# Fitting an antibody to the mixed surface of a DUF4258 protein

This site on the DUF4258 domain-containing protein posed a problem of mixed chemistry. Its strands and loops placed leucine and aromatic rings beside charged side chains, which are costly to bury without polar partners. All structures and binding effects described here were computed, and none was measured at the bench.

Target sequence: MGEYLAPHAKEFLFSKHYQEDKDIDTELTINCIYTGKRMLDEEPNKFKSRKKYRCGELIVVYREYGDYYFVITAFWNIRGDKR

Starting antibody Fv: VH: QVQLVQSGAEVKKPGSSVKVSCKASGYTITDDIINWVRQAPGQGLEYLGIILIPEDFTNYNEKFKGRVTITADKSTSTAYMELSSLRSEDTAVYYCARRNIYGSGGGFSPDVWGQGTMVTVSS VL: DVVMTQSPLSLPVTLGQPASISCRSSQSFLGSYRKFFLYWFQQRPGQSPRRLIYQISNRDSGVPDRFSGSGSGTDFTLKISRVEAEDVGVYYCMQHVDNTGTFGQGTKLEIK

Backbone model:
Amino acid sequence: MGEYLAPHAKEFLFSKHYQEDKDIDTELTINCIYTGKRMLDEEPNKFKSRKKYRCGELIVVYREYGDYYFVITAFWNIRGDKR
Amino acid sequence: QVQLVQSGAEVKKPGSSVKVSCKASGYTITDDIINWVRQAPGQGLEYLGIILIPEDFTNYNEKFKGRVTITADKSTSTAYMELSSLRSEDTAVYYCARRNIYGSGGGFSPDVWGQGTMVTVSS
Amino acid sequence: DVVMTQSPLSLPVTLGQPASISCRSSQSFLGSYRKFFLYWFQQRPGQSPRRLIYQISNRDSGVPDRFSGSGSGTDFTLKISRVEAEDVGVYYCMQHVDNTGTFGQGTKLEIK
Repeated sequence: MGEYLAPHAKEFLFSKHYQEDKDIDTELTINCIYTGKRMLDEEPNKFKSRKKYRCGELIVVYREYGDYYFVITAFWNIRGDKR
Repeated sequence: QVQLVQSGAEVKKPGSSVKVSCKASGYTITDDIINWVRQAPGQGLEYLGIILIPEDFTNYNEKFKGRVTITADKSTSTAYMELSSLRSEDTAVYYCARRNIYGSGGGFSPDVWGQGTMVTVSS
Repeated sequence: DVVMTQSPLSLPVTLGQPASISCRSSQSFLGSYRKFFLYWFQQRPGQSPRRLIYQISNRDSGVPDRFSGSGSGTDFTLKISRVEAEDVGVYYCMQHVDNTGTFGQGTKLEIK
């Protein structure tokens, strides 16, 4: 079955920081943006999305522009005991 | 109407550098992605890199990493591309091209192109 | 590294006849949520490139409806249903993957 191209599909750009310092499957990052819980950040058009996966809760920080997302960073939100 | 006006043609010696300017006419580039693309004589198009101006984020084609620097000056609405350690194979027309970050329906790719700047590298 | 391969490299066409240009990507950049990011550009003699088609099949504003794009996976096609004199030029496909754009080598369309 061929790839489905939906109306208003957005493209993705990934910051250098995301690309260089993260061990995160980019498909999880994209899934989190589309299906995770979206929250506004303090800055205009900046968002956080969060979603639970098997290895923890992924948090993605990004900007939404007209035809694309710019992924700023992504990280695992680990609930740890205080030391 | 959005236009991109590039600096004039240049003749350079091998080993030198060139800096091509790309000025937006009638607006500021604060909300743009500026692309730099070149075309050697009789050849196809080749990306050098981009700058996403609101994020001050640059990304370079790995082929040119270390030799290319892309910058922007928001106060003059001008983007720049500098290519160092020039070689004869860098002889090409250099284009800037832009995409507005808030536009819809056009995807990521550039929709407005500058007129091109011929850079000739000869010994 | 993504390589975009166009076929044919030279395309002589009689006025009023259809034309078809193929573009093949060396890799598919597709996950469940990613989309094809393939574009077509026209460069008329002596001019800067002009975007024709974005995201496989969408015509840019002002592009005549005789131009159409299609394709999936790694194989894409630009069609011109009836070639006109102003269609002379070089046509490039371009795939944008993450932060990187890659052009095909170009197809020169000429009127024979």

The prefixes H: and L: mark the antibody's heavy and light chains, each numbered sequentially. Unprefixed residues belong to the target. Every mutant was made from, and compared with, the best design so far, called the incumbent.

## Around Leu13 and the light-chain rim

H:L52D was predicted to bind more tightly than the starting design. In CDR-H2, leucine had rested against Tyr68 and Phe70, whereas aspartate hydrogen-bonded to Tyr68 and touched Leu13. A polar partner for the tyrosine plausibly helped, as may new packing by H:Ile50 and H:Glu55. This mutant became the incumbent.

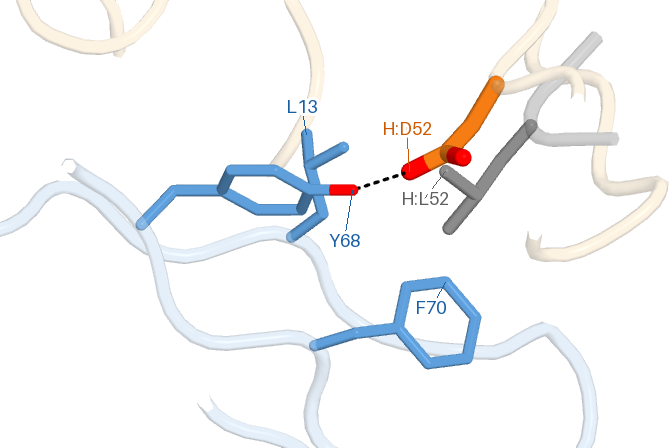
H:L52D beside Leu13, Tyr68 and Phe70, with the old side chain gray, the new one orange and target residues blue. Here and below, any dashes link polar atoms that lie close in one sampled model; the discussion ignores those that don't recur across predictions.

With H:F108Y, predicted binding became far weaker. This CDR-H3 residue kept its Leu13 contact and backbone hydrogen bond to Glu11, but both it and L:His96 stopped packing against Glu11. The added hydroxyl was probably hard to accommodate there.

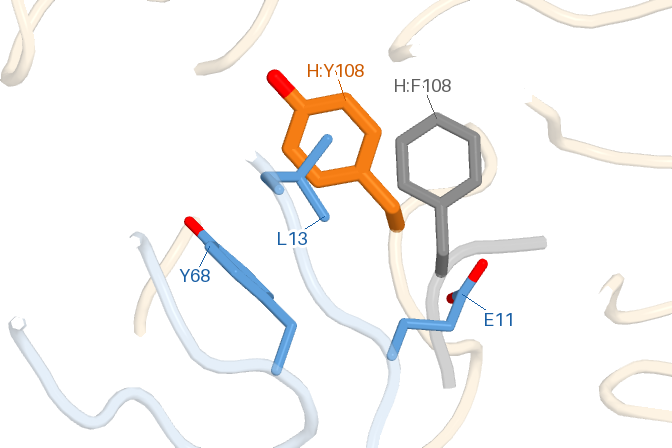
H:F108Y with Glu11, Leu13 and Tyr68.

L:R34M/L:H96F left predicted binding about the same and was not kept. Methionine gave up the arginine's salt bridge to Glu27 and its Ile30 contact, while phenylalanine exchanged a hydrogen bond to Glu11 for packing against Leu13. New contacts elsewhere, including L:Leu30 with Thr26, may have offset the losses.

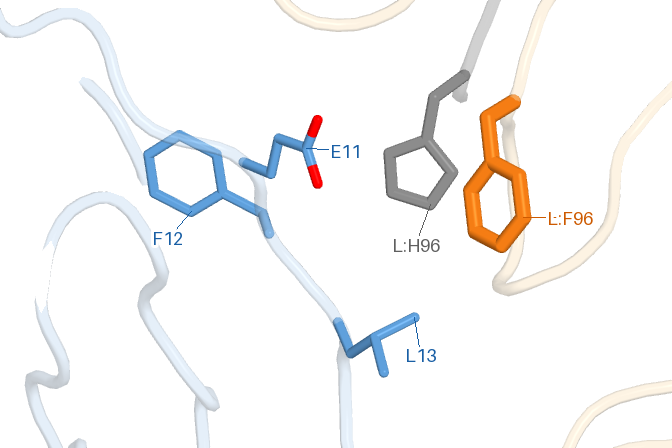
L:H96F with Glu11, Phe12 and Leu13.

L:N58Q also made no appreciable difference to predicted binding, so the incumbent stayed. Neither amide made lasting contact with the target from this CDR-L2 position.

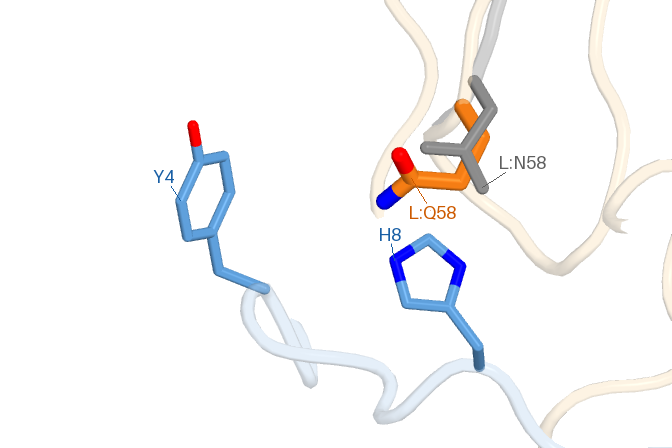
L:N58Q with Tyr4 and His8.

## The heavy-chain loops and the helix facing CDR-L1

H:G103L/H:F108R was predicted to bind more weakly, and in a different pose. H:Gly103 had grazed Gly66 and Asp67, but leucine ended up near Lys16 and Glu20. Arginine held none of the phenylalanine's contacts with Glu11 and Leu13. Either added bulk in the glycine-rich loop or a charge at a packing position could have been responsible.

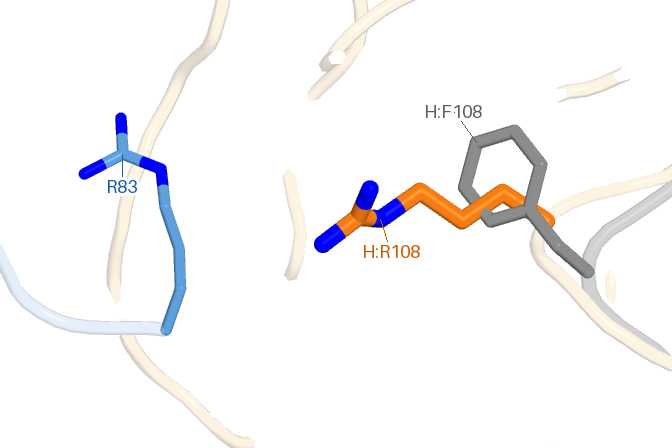
H:F108R with Arg83, the old binder laid onto the new pose.

H:F57L/H:N59R/L:S32D was predicted to bind far more weakly. H:Phe57 had covered Ser15 and Phe70, while H:Asn59 and L:Ser32 had only brushed Gln19 and Glu27, respectively. Losing the ring was a reasonable suspect, but the mutant could not be placed reliably on the target, leaving the cause open.

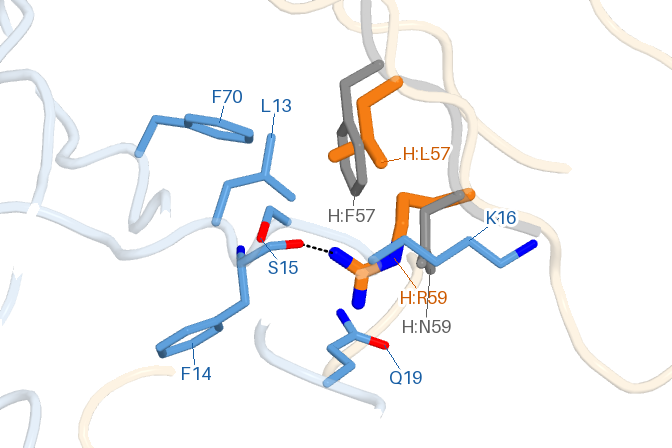
H:F57L/H:N59R with Leu13, Phe14, Ser15, Lys16, Gln19 and Phe70.

Predicted binding also fell sharply for H:T58F/H:I101L/H:G105N, whose modelled complex was too uncertain to read. Previously, H:Ile101 had lain against Tyr65 and Tyr68, and the backbones of H:Thr58, H:Ile101 and H:Gly105 had hydrogen-bonded to Lys16, Gly66 and Asp67, respectively. Altered branching or the loss of glycine may have distorted CDR-H3.

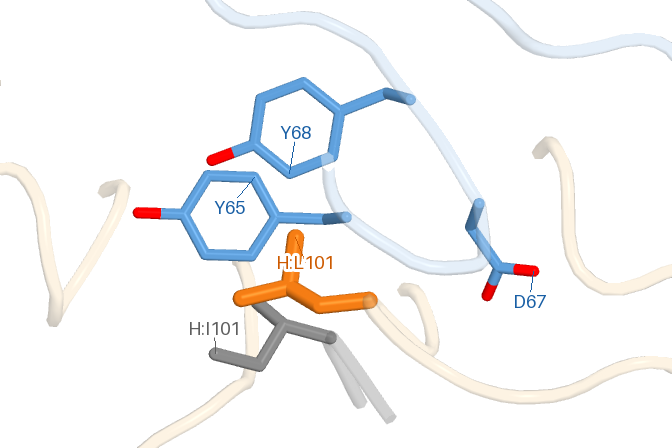
H:I101L with Tyr65, Asp67 and Tyr68.

The light-chain pair L:Y33K/L:Y39N was expected to bind more weakly. On the target helix, lysine retained the Tyr34 contact and hydrogen-bonded to Asn31, but lost Ile30. The short asparagine replaced neither the packing nor the hydrogen bond between L:Tyr39 and Glu11. Either missing ring could have mattered.

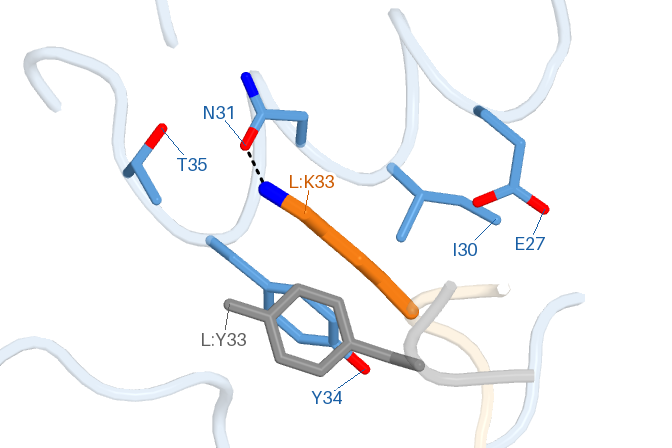
L:Y33K with Glu27, Ile30, Asn31, Tyr34 and Thr35.

## The turn between Arg63 and Tyr68

For H:E55Y/H:G106A/L:N99Q, the prediction was much weaker binding. H:Glu55 had formed a salt bridge with Arg63 and a hydrogen bond to Tyr65, H:Gly106 had sat near Glu11 and Asp67, and L:Asn99 had bonded to the Phe14 backbone. Tyrosine could not supply the lost charge, although without a dependable pose no single mutation could be blamed.

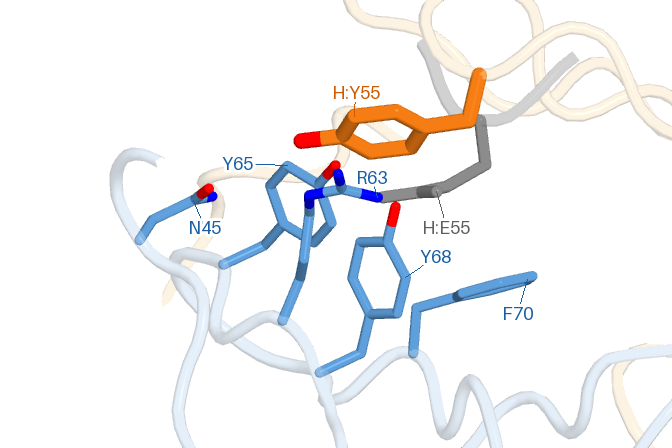
H:E55Y with Asn45, Arg63, Tyr65, Tyr68 and Phe70, the mutant laid onto the incumbent's pose.

H:E55V/H:R99Y/H:G103Y was likewise predicted to bind far more weakly. It removed the charges that had paired H:Glu55 with Arg63 and H:Arg99 with Asp67, and put a ring where glycine had skirted the turn. Lost charge pairing and crowding were both plausible causes, but its placement was again unreliable.

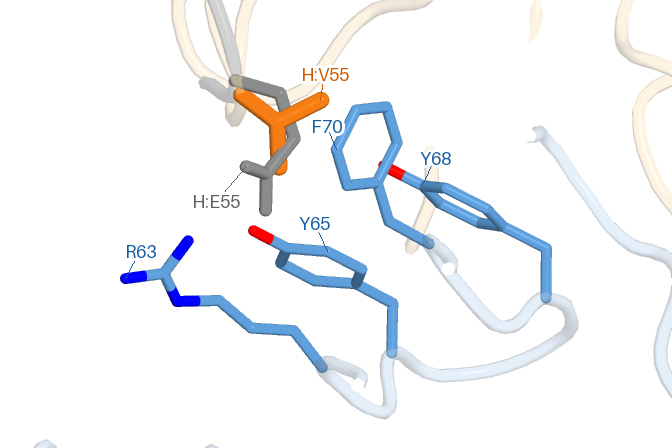
H:E55V with Arg63, Tyr65, Tyr68 and Phe70, the mutant laid onto the incumbent's pose.

H:I101V/H:Y102W was predicted to bind far more tightly and became the incumbent. Valine preserved the isoleucine's packing against Tyr65 and Tyr68 and its backbone bond to Gly66. H:Tyr102 had made no steady contact, whereas tryptophan reached Asn45 and Tyr65. Nearby, H:Ser104 settled against Gly66 and H:Phe108 against Tyr68. The broader indole ring offered a likely explanation, but the mutations were never tested apart.

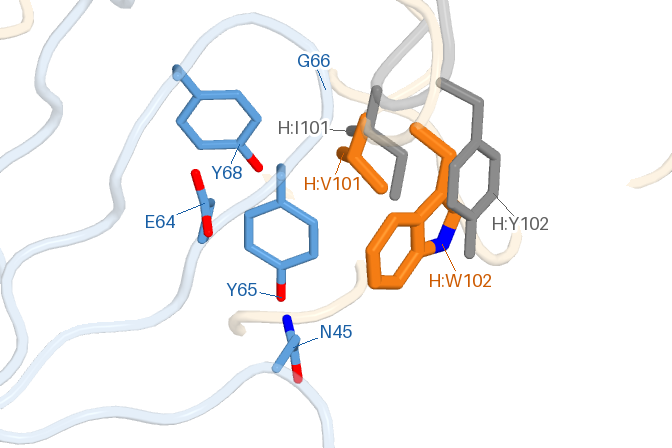
H:I101V/H:Y102W with Asn45, Glu64, Tyr65, Gly66 and Tyr68.

## Where both chains meet Glu11

H:S104T/L:F37N was predicted to bind about as tightly as the incumbent and was set aside. Threonine touched Gly66 just as serine had. Asparagine only skimmed Glu11, where phenylalanine had spanned Ala9, Lys10 and Glu11, suggesting that this ring was dispensable or its loss compensated.

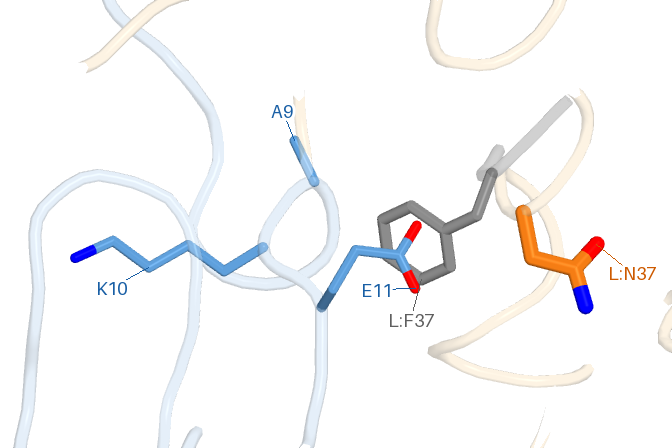
L:F37N with Ala9, Lys10 and Glu11.

On its own, L:H96F weakened predicted binding. The CDR-L3 histidine had packed against Glu11 and hydrogen-bonded to it, while phenylalanine leaned on Leu13 instead. H:Ser104 also lost Gly66. Here the new nonpolar contact apparently did not repay those losses.

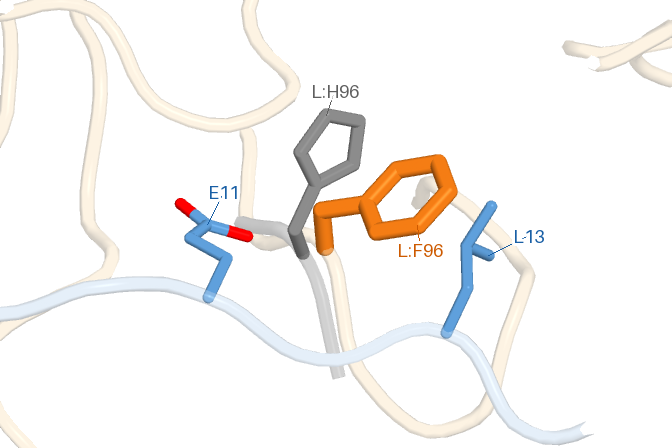
L:H96F with Glu11 and Leu13.

Tighter binding was predicted for H:S104T/H:F108L/L:F37N, and all three mutations were carried forward. Threonine and asparagine behaved as before, and since that pair had been neutral on the same incumbent, the gain pointed to H:F108L, at least in their company. Leucine kept the ring's contacts with Glu11, Leu13 and Tyr68, while L:Arg34 gained Phe12. A smaller hydrophobic side chain may simply have fitted more comfortably.

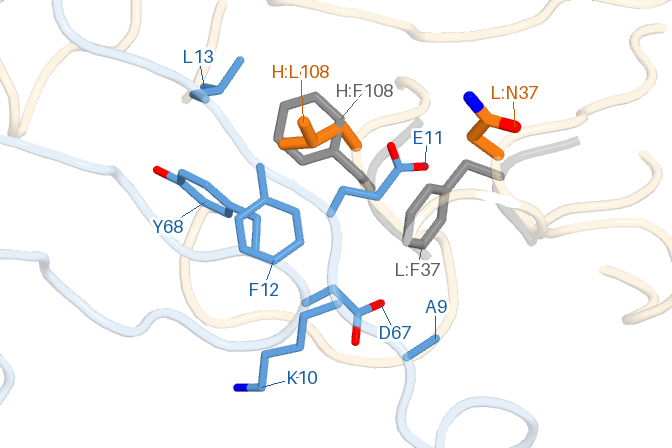
H:F108L/L:F37N with Ala9, Lys10, Glu11, Phe12, Leu13, Asp67 and Tyr68.

H:G107T/L:Y33F was predicted to bind more weakly. Phenylalanine preserved the tyrosine's packing against Ile30 and Tyr34. Threonine touched Asp67 and hydrogen-bonded to Glu11, but the glycine's backbone bond to Asp67 disappeared, and H:Thr104 left Gly66. This suggested a disturbed CDR-H3 loop, without excluding a cost from the missing tyrosine hydroxyl.

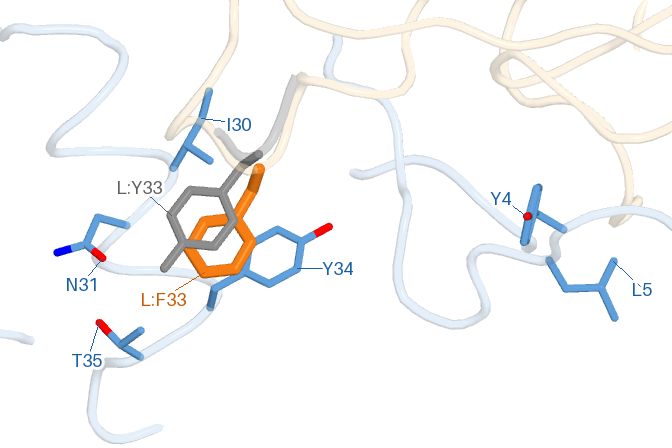
L:Y33F with Tyr4, Leu5, Ile30, Asn31, Tyr34 and Thr35.

Tried on this newer incumbent, L:H96F left predicted binding essentially unchanged and was not retained. It again traded the Glu11 hydrogen bond for Leu13 packing. Its cost seemed to depend on the surrounding residues, though the contacts did not show why.

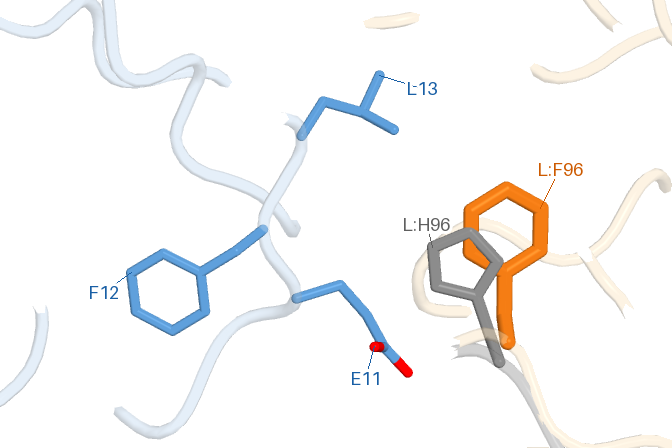
L:H96F with Glu11, Phe12 and Leu13.

H:N59T/H:L108N was computed to bind far more weakly. Threonine lost only a glancing contact with Gln19. Asparagine merely brushed Glu11, Phe12 and Leu13 in place of the leucine's packing, and H:Gly107 lost its bond to Asp67. The polar replacement for H:Leu108 was the likelier cause, in keeping with the earlier tyrosine and arginine mutants.

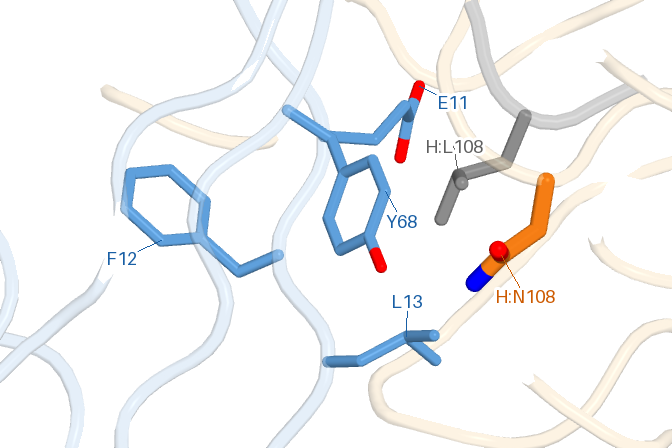
H:L108N with Glu11, Phe12, Leu13 and Tyr68.

## The interface as a whole

The best design carried H:L52D/H:I101V/H:Y102W/H:S104T/H:F108L/L:F37N. It was predicted to bind far more tightly than the start, with a confidently modelled interface.

Final Fv: VH: QVQLVQSGAEVKKPGSSVKVSCKASGYTITDDIINWVRQAPGQGLEYLGIIDIPEDFTNYNEKFKGRVTITADKSTSTAYMELSSLRSEDTAVYYCARRNVWGTGGGLSPDVWGQGTMVTVSS VL: DVVMTQSPLSLPVTLGQPASISCRSSQSFLGSYRKFNLYWFQQRPGQSPRRLIYQISNRDSGVPDRFSGSGSGTDFTLKISRVEAEDVGVYYCMQHVDNTGTFGQGTKLEIK

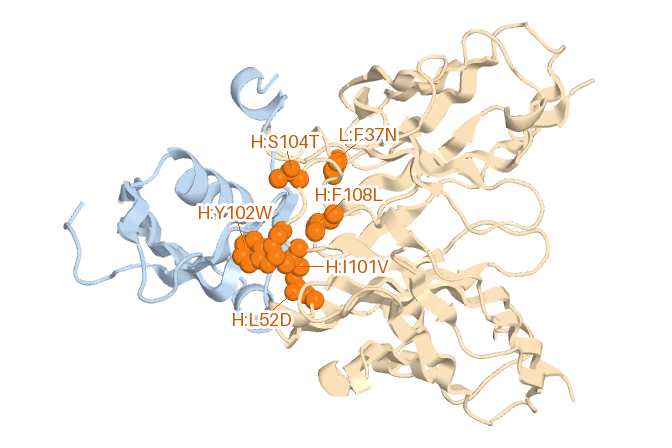
The whole final complex, with the target pale blue, the binder pale orange and side chains that differ from the start as orange spheres.

The predictions favored a hydrophobic side chain against Glu11, Leu13 and Tyr68, best supplied by H:Leu108, and a hydrogen-bond acceptor for Tyr68 in H:Asp52. At Tyr65 they favored compact H:Val101 together with the large ring of H:Trp102.

With less certainty, because the mutations came in groups, they favored keeping H:Glu55 opposite Arg63, H:Arg99 opposite Asp67, and the CDR-H3 glycines whose backbones bonded to Asp67. The same held for the rings of H:Phe57 on Phe70 and L:Tyr33 on the helix, and for L:Tyr39 as a hydrogen-bond partner for Glu11. Replacing L:His96 with phenylalanine never brought a predicted gain, while L:Asn58, H:Ser104 and L:Phe37 tolerated the changes tried.

The changes to avoid, by these predictions, were polar or charged groups in place of H:Leu108, side chains added to the glycines around Asp67, and combinations that stripped the heavy chain of its salt bridges.